User: The target is bacterial single-stranded DNA-binding protein.

Target sequence: MAVGRGTLNKVLLIGRLGADPEYRVAPNGAPVVNFNLATNIVWRDQEGNQQERTDWHRVVAWRQLAETANQFLKKGSRVYVEGRLQTRTYEDRNGVRRWVTEVVAEKIQFLDTKGEVTVEEEPAPPPPEMLEESPEEDIPF

Starting minibinder sequence: GEEEEFEEAAEELSELFRGLTEEYDDRYEALKRRGEDDEATKQALYNDYERDWDDAWYDFKRARQ

Expert: The structures and effects described here are a model's predictions, plausible but not checked by experiment.

User: What happens with binder Phe17 to Tyr and Trp53 to Gln?

Expert: This mutant comes out ahead in the prediction and becomes the incumbent, the design to beat. Tyr17 keeps the ring's contact with target Glu22 and adds a hydrogen bond to Asn36, while Gln53 gives up tryptophan's packing against target Asn34 and Arg58. The new hydroxyl may suit this polar surface, but neither substitution is tested alone.

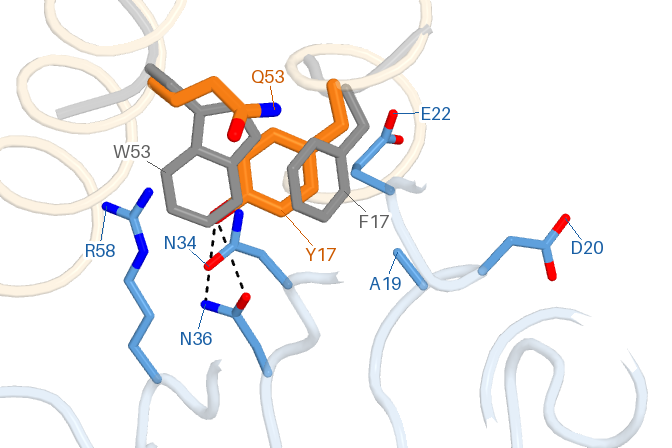
Phe17 to Tyr and Trp53 to Gln near target Glu22, Asn34, Asn36 and Arg58, with old side chains gray, new ones orange and target residues blue. Throughout, dashed lines are the polar contacts of just the one model drawn; only those that persist from model to model count as bonds in the text.

User: And Lys42 to Val in the binder?

Expert: It is predicted to be helpful and is carried forward. Neither side chain touches the target consistently, so contacts don't explain the gain.

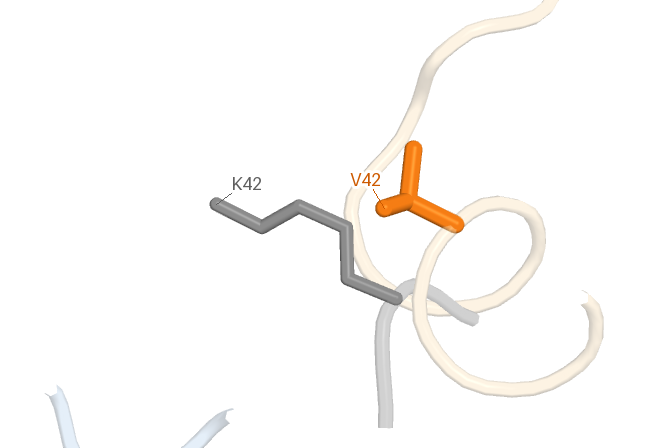
Lys42 to Val, with no target residue near enough to draw.

User: What about Gln43 to Val with Tyr46 to Phe?

Expert: The pair comes out behind. Both positions still lie against target Pro27, but Phe46 lacks the hydroxyl that hydrogen-bonds to target Arg24, a possible reason for the setback.

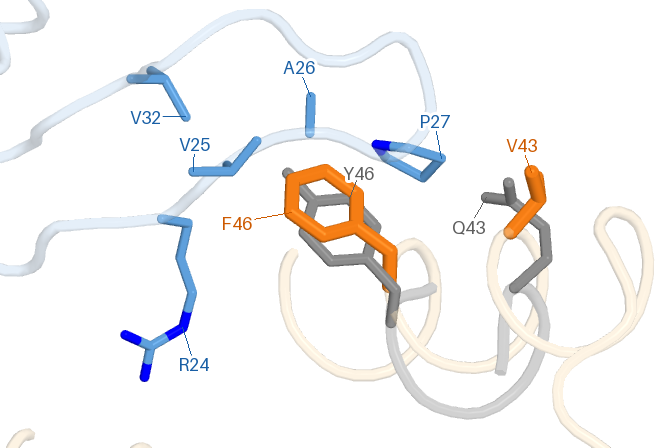
Tyr46 to Phe and Gln43 to Val beside target Arg24, Ala26 and Pro27.

User: Thr21 to Asp, Gln43 to Ile, Gln53 to Ala and Lys61 to Tyr?

Expert: Together they are predicted to be harmful. Binder position 21 trades a hydrogen bond with target Glu22 for a salt bridge with Arg24, and Tyr61 loses lysine's bond to the target's Trp56 backbone. Ile43 still meets Pro27, and Ala53 has little contact. An aspartate near Glu22 may be unwelcome, though the cause isn't isolated.

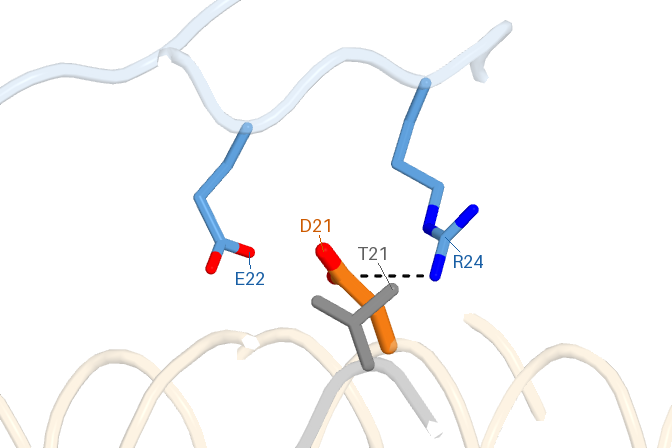
Thr21 to Asp with target Glu22 and Arg24.

User: How do Ser14 to Ala and Asp54 to Val fare?

Expert: They fall far behind, and the model cannot place the binder reliably. Ser14 only grazes the target, whereas Asp54 forms salt bridges with target Arg58 and Arg88. Valine cannot balance those charges, making it the likelier culprit.

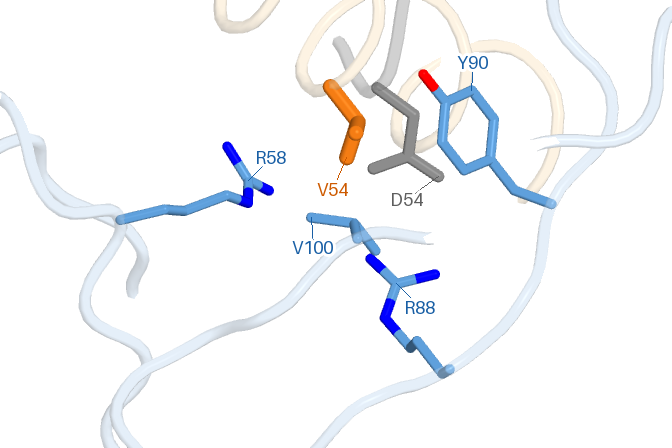
Asp54 to Val among target Arg58, Arg88, Tyr90 and Val100.

User: Suppose Glu2 goes to Asp, Phe6 to Tyr, Asp55 to Ala and Tyr58 to Asn.

Expert: That is predicted to be very harmful, with no dependable pose. In the incumbent, Glu2 bonds to target Asn40, Phe6 covers the patch around Gly18 and Trp56, Asp55 engages Tyr90 and Arg93, and Tyr58 lies against Arg98. Both helices change, so blame can't be assigned.

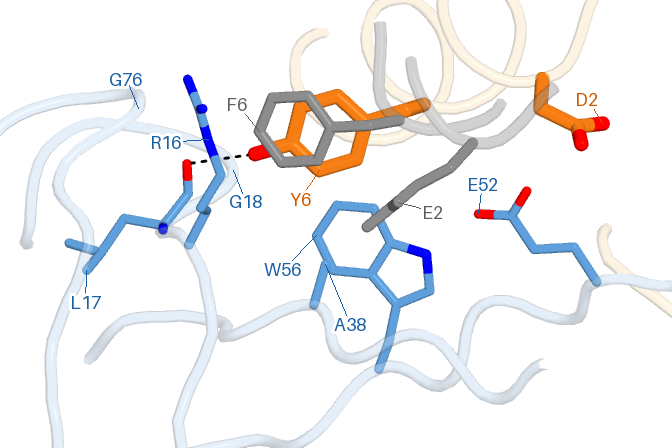
Phe6 to Tyr and Glu2 to Asp near target Arg16, Gly18, Glu52 and Trp56.

User: What of Glu2 to Arg, Glu50 to Tyr, Asp54 to Ser and Tyr58 to Glu?

Expert: This mutant trails badly in the prediction, and its placement is uncertain. The incumbent's Glu2 and Tyr58 contact target Asn40 and Arg98, while Glu50 scarcely reaches Arg24. Serine, like valine, removes the charge facing target Arg58 and Arg88, again suggesting that Asp54 matters.

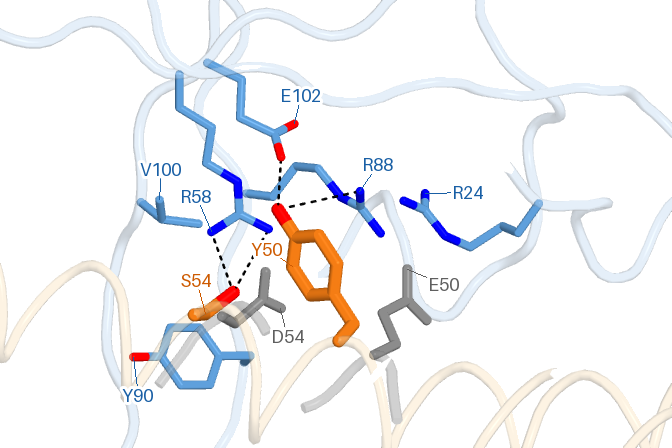
Asp54 to Ser and Glu50 to Tyr near target Arg24, Arg58 and Arg88.

User: And Glu3 to Gln, Ser14 to Asp, Thr21 to Tyr and Tyr46 to Glu?

Expert: The set is predicted to be strongly harmful, leaving no trustworthy complex. It replaces the binder's partners for target Arg16 (Glu3) and Glu22 (Thr21), and puts a charge at the lightly touching position 14. Glutamate is also probably a poor substitute for the Tyr46 ring against target Ala26 and Pro27.

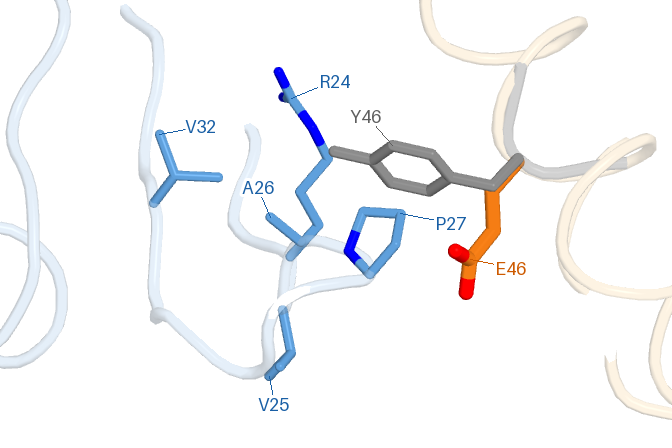
Tyr46 to Glu by target Arg24, Ala26 and Pro27, with the mutant laid onto the earlier design's pose.

User: How about Phe6 to Ser, Tyr28 to Leu, Glu50 to Gln and Tyr58 to Leu?

Expert: These come out ahead, giving a new incumbent. Ser6 abandons phenylalanine's broad packing around target Gly18 but hydrogen-bonds to Trp56. Leu58 loses a hydrogen bond to target Arg98 yet nestles among Tyr90, Arg98 and Val100, where a nonpolar side chain plausibly fits well. Gln50 reaches target Arg88, and position 28 stays out of the interface. The credit belongs to the group.

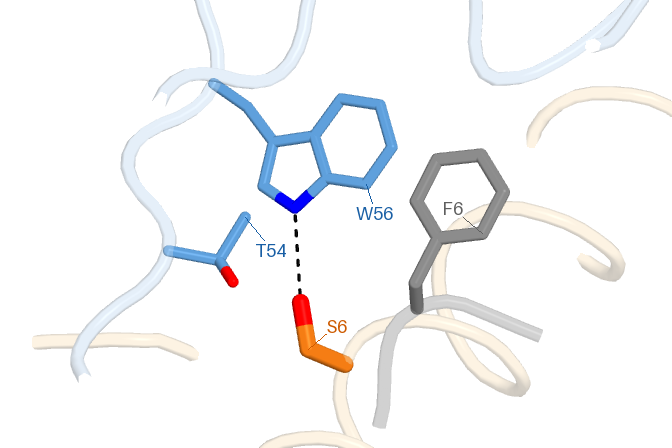
Phe6 to Ser near target Thr54 and Trp56, with the old binder laid onto the new pose.

User: What do Ser6 to Thr, Asp55 to Asn, Phe60 to Gln and Arg64 to Gln do?

Expert: They put the design far behind in the prediction. Target Trp56 loses its packing with binder positions 60 and 64, and Thr6 touches it without serine's hydrogen bond. Asn55 keeps its bonds to target Tyr90, but the salt bridge to Arg98 becomes a hydrogen bond. Uncovering the tryptophan and removing that charge could both contribute.

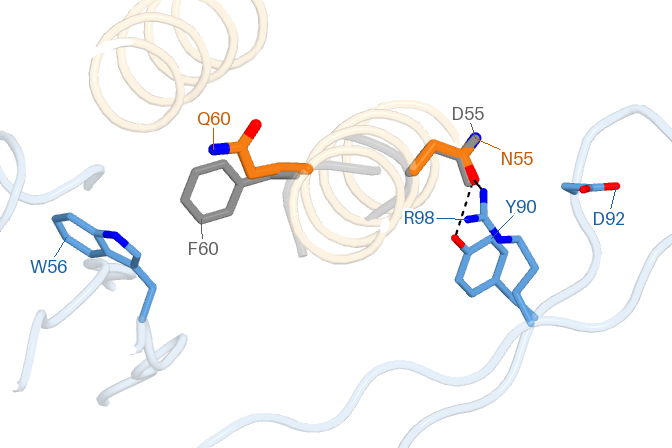
Asp55 to Asn and Phe60 to Gln with target Trp56, Tyr90 and Arg98.

User: What about Glu3 to Ser alone?

Expert: It is predicted to be harmless but no help, so the incumbent stays. Serine removes both the packing and the like-charge encounter with target Glu52, which may cancel out.

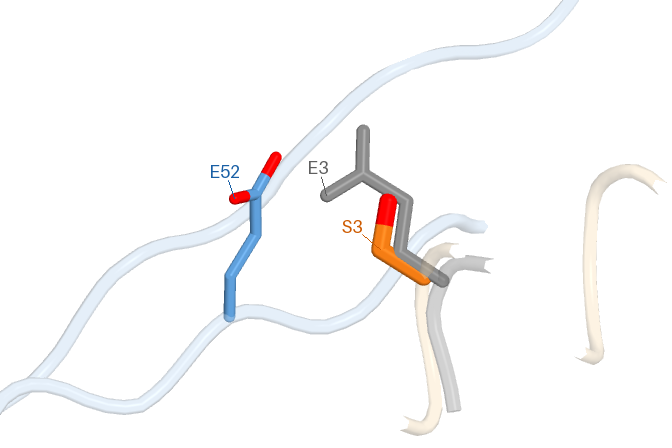
Glu3 to Ser beside target Glu52.

User: Asn47 to Arg with Lys61 to Met?

Expert: The pair comes out level and isn't kept. Binder position 47 has no lasting contact either way. Met61 drops the bond to the target's Trp56 backbone, while binder Arg64 gains one to the backbone of Thr54, so lysine's bond seems dispensable.

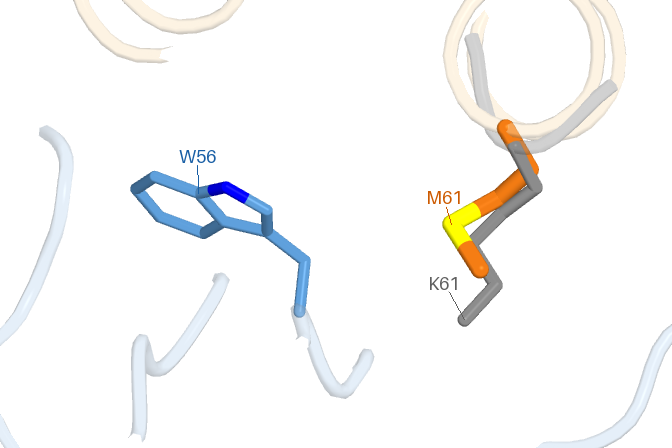
Lys61 to Met next to target Trp56.

User: And Asp25 to Glu, Arg51 to Asp, Phe60 to Ile and Arg64 to Ser?

Expert: The predicted harm is large, and no convincing pose emerges. In the incumbent, Asp25 pairs with target Arg24, Arg51 lies along Tyr90, Asp92 and Arg93, and Phe60 and Arg64 cover Trp56. Asp51 might repel target Asp92, and smaller side chains might leave Trp56 exposed.

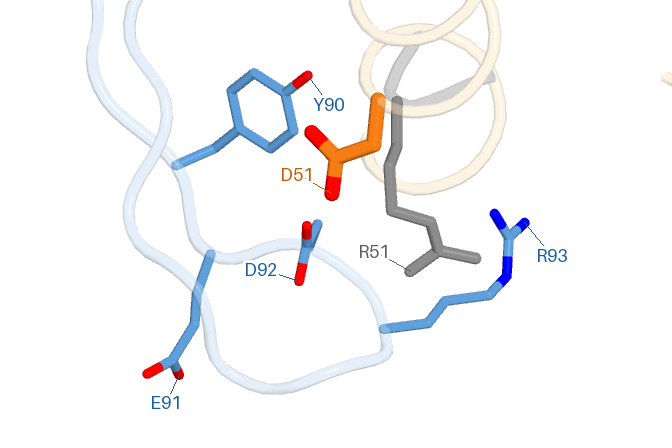
Arg51 to Asp by target Tyr90, Glu91, Asp92 and Arg93.

User: What follows from Gln43 to Met, Gln50 to Tyr, Asp59 to Glu and Lys61 to Ile?

Expert: This mutant comes out behind. Met43 keeps target Pro27 and adds Leu131, Tyr50 still meets Arg88, and Ile61 only brushes Trp56. Target Arg98, however, loses its salt bridges with binder positions 55 and 59. Glutamate retains the charge at 59, so side-chain length may matter there.

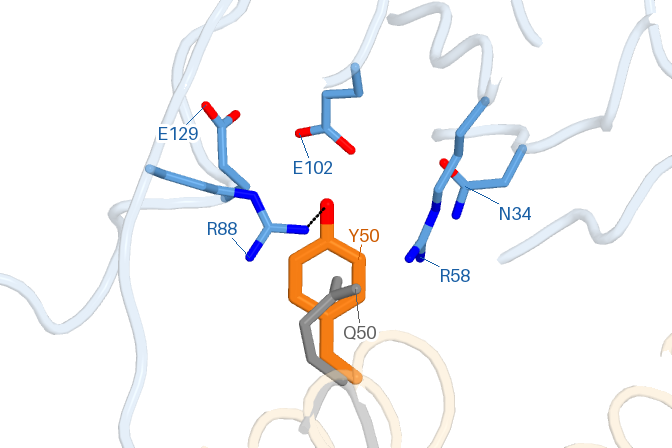
Gln50 to Tyr near target Arg58, Arg88 and Glu102.

User: Does Leu16 to Thr change anything?

Expert: The prediction is essentially unchanged, and Leu16 stays. Neither residue holds a contact with the target, and a new bond from binder Arg64 to the target's Thr54 backbone brings no evident benefit.

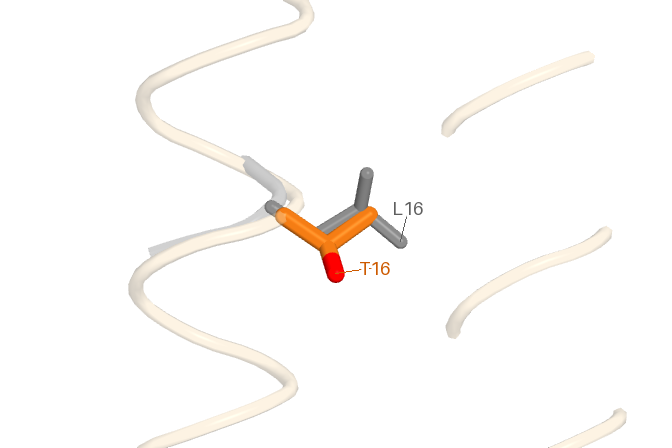
Leu16 to Thr, with no target residue close enough to show.

User: Tyr24 to Asp, Arg51 to Trp, Asp52 to Gln and Leu58 to Ile?

Expert: They come out far behind, without a reliable docking position. The incumbent's Tyr24 rests on target Arg24, Arg51 and Asp52 engage the stretch from Tyr90 to Arg93, and Leu58 sits against Val100. Losing Asp52's salt bridge to Arg93 while reshaping the nearby packing may be too much.

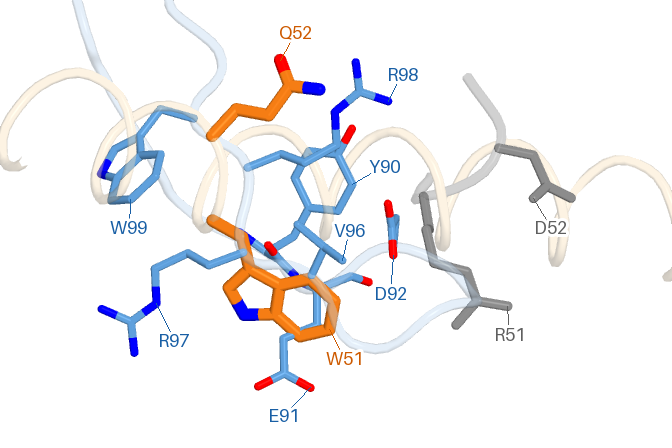
Arg51 to Trp and Asp52 to Gln near target Tyr90, Asp92 and Arg98, with the mutant laid onto the earlier design's pose.

User: What about Glu3 to Ser, Arg18 to Lys, Asp25 to Tyr and Lys61 to Met?

Expert: The combination is predicted to be helpful and takes over as incumbent. Tyr25 replaces a salt bridge to target Arg24 with packing against it, and hydrogen-bonds to the backbone of Val25. Arg24 also gains bonds from binder Tyr46 and Gln50, while losing packing with Thr21 and Tyr24. Ser3 and Met61 appeared in neutral mutants and Lys18 hardly reaches target Glu22, so Tyr25 is the likeliest contributor.

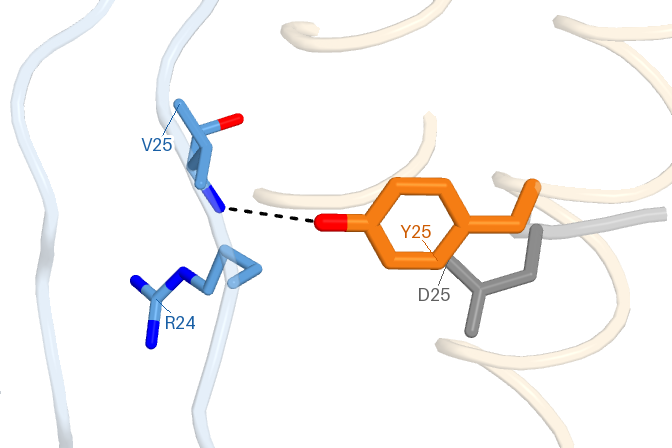
Asp25 to Tyr with target Arg24 and Val25.

User: And Glu7 to Trp, Ser14 to Gly, Thr41 to Ser and Arg64 to Gln?

Expert: This mutant comes out ahead and is kept. Where Glu7 merely skims target Trp56, Trp7 spreads over Arg16, Leu17, Gly18, Ala38 and Trp56, much the patch that Phe6 once covered. Glycine and alanine leave room for a broad ring, which may explain the gain, although it isn't isolated. Gly14 makes little contact, Ser41 none that lasts, and Gln64 still touches Trp56.

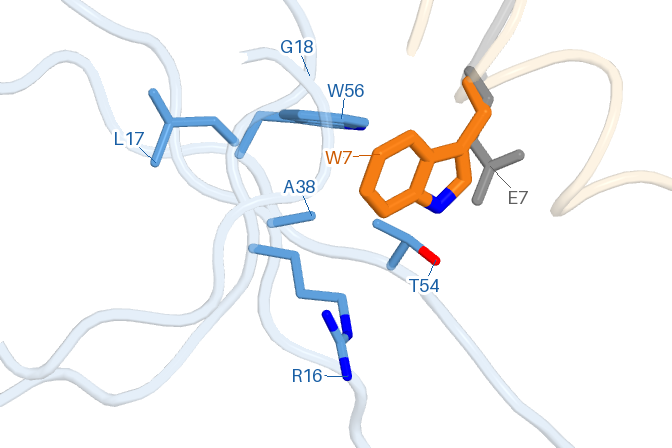
Glu7 to Trp against target Arg16, Leu17, Gly18, Ala38 and Trp56.

User: Which design is best overall?

Expert: That one, which comes out far ahead of the start, with a confidently predicted interface.

Final sequence: GESEESWEAAEELGELYKGLTEEYYDRLEALKRRGEDDEASVQALYNDYQRDQDDAWLDFMRAQQ

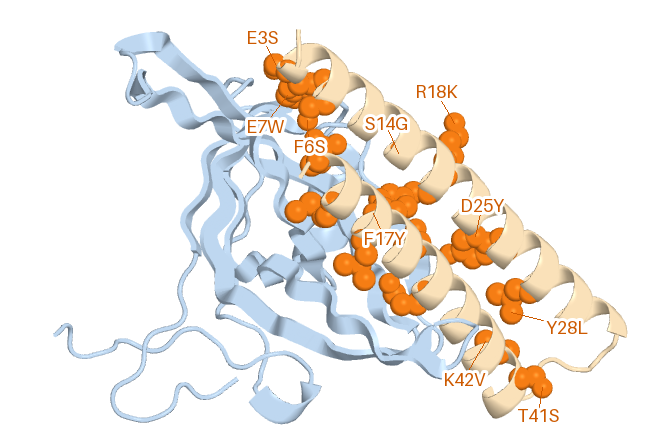
The final complex, with the target pale blue, the binder pale orange and side chains that differ from the start as orange spheres.

User: What does this target want from a binder?

Expert: The predictions favor nonpolar cover around target Trp56, supplied by binder Trp7, Ala10, Trp57 and Phe60, with Ser6 adding a hydrogen bond. They also favor aspartates facing the target's arginines: Asp54 for Arg58 and Arg88, Asp52 for Arg93, and Asp55 and Asp59 for Arg98. Alongside these, Leu58 and the long Arg51 side chain lie against target Tyr90.

Along the target's stretch from Glu22 to Pro27, the favored residues can both pack and hydrogen-bond, as binder Thr21, Tyr25 and Tyr46 do. Binder positions 3, 16, 47 and 61 look more tolerant.

The predictions argue against neutralizing Asp54 or Asp55, removing the ring at 60, or replacing Arg51 or Tyr46. Each of those substitutions comes with others, so these cautions are inferences from groups.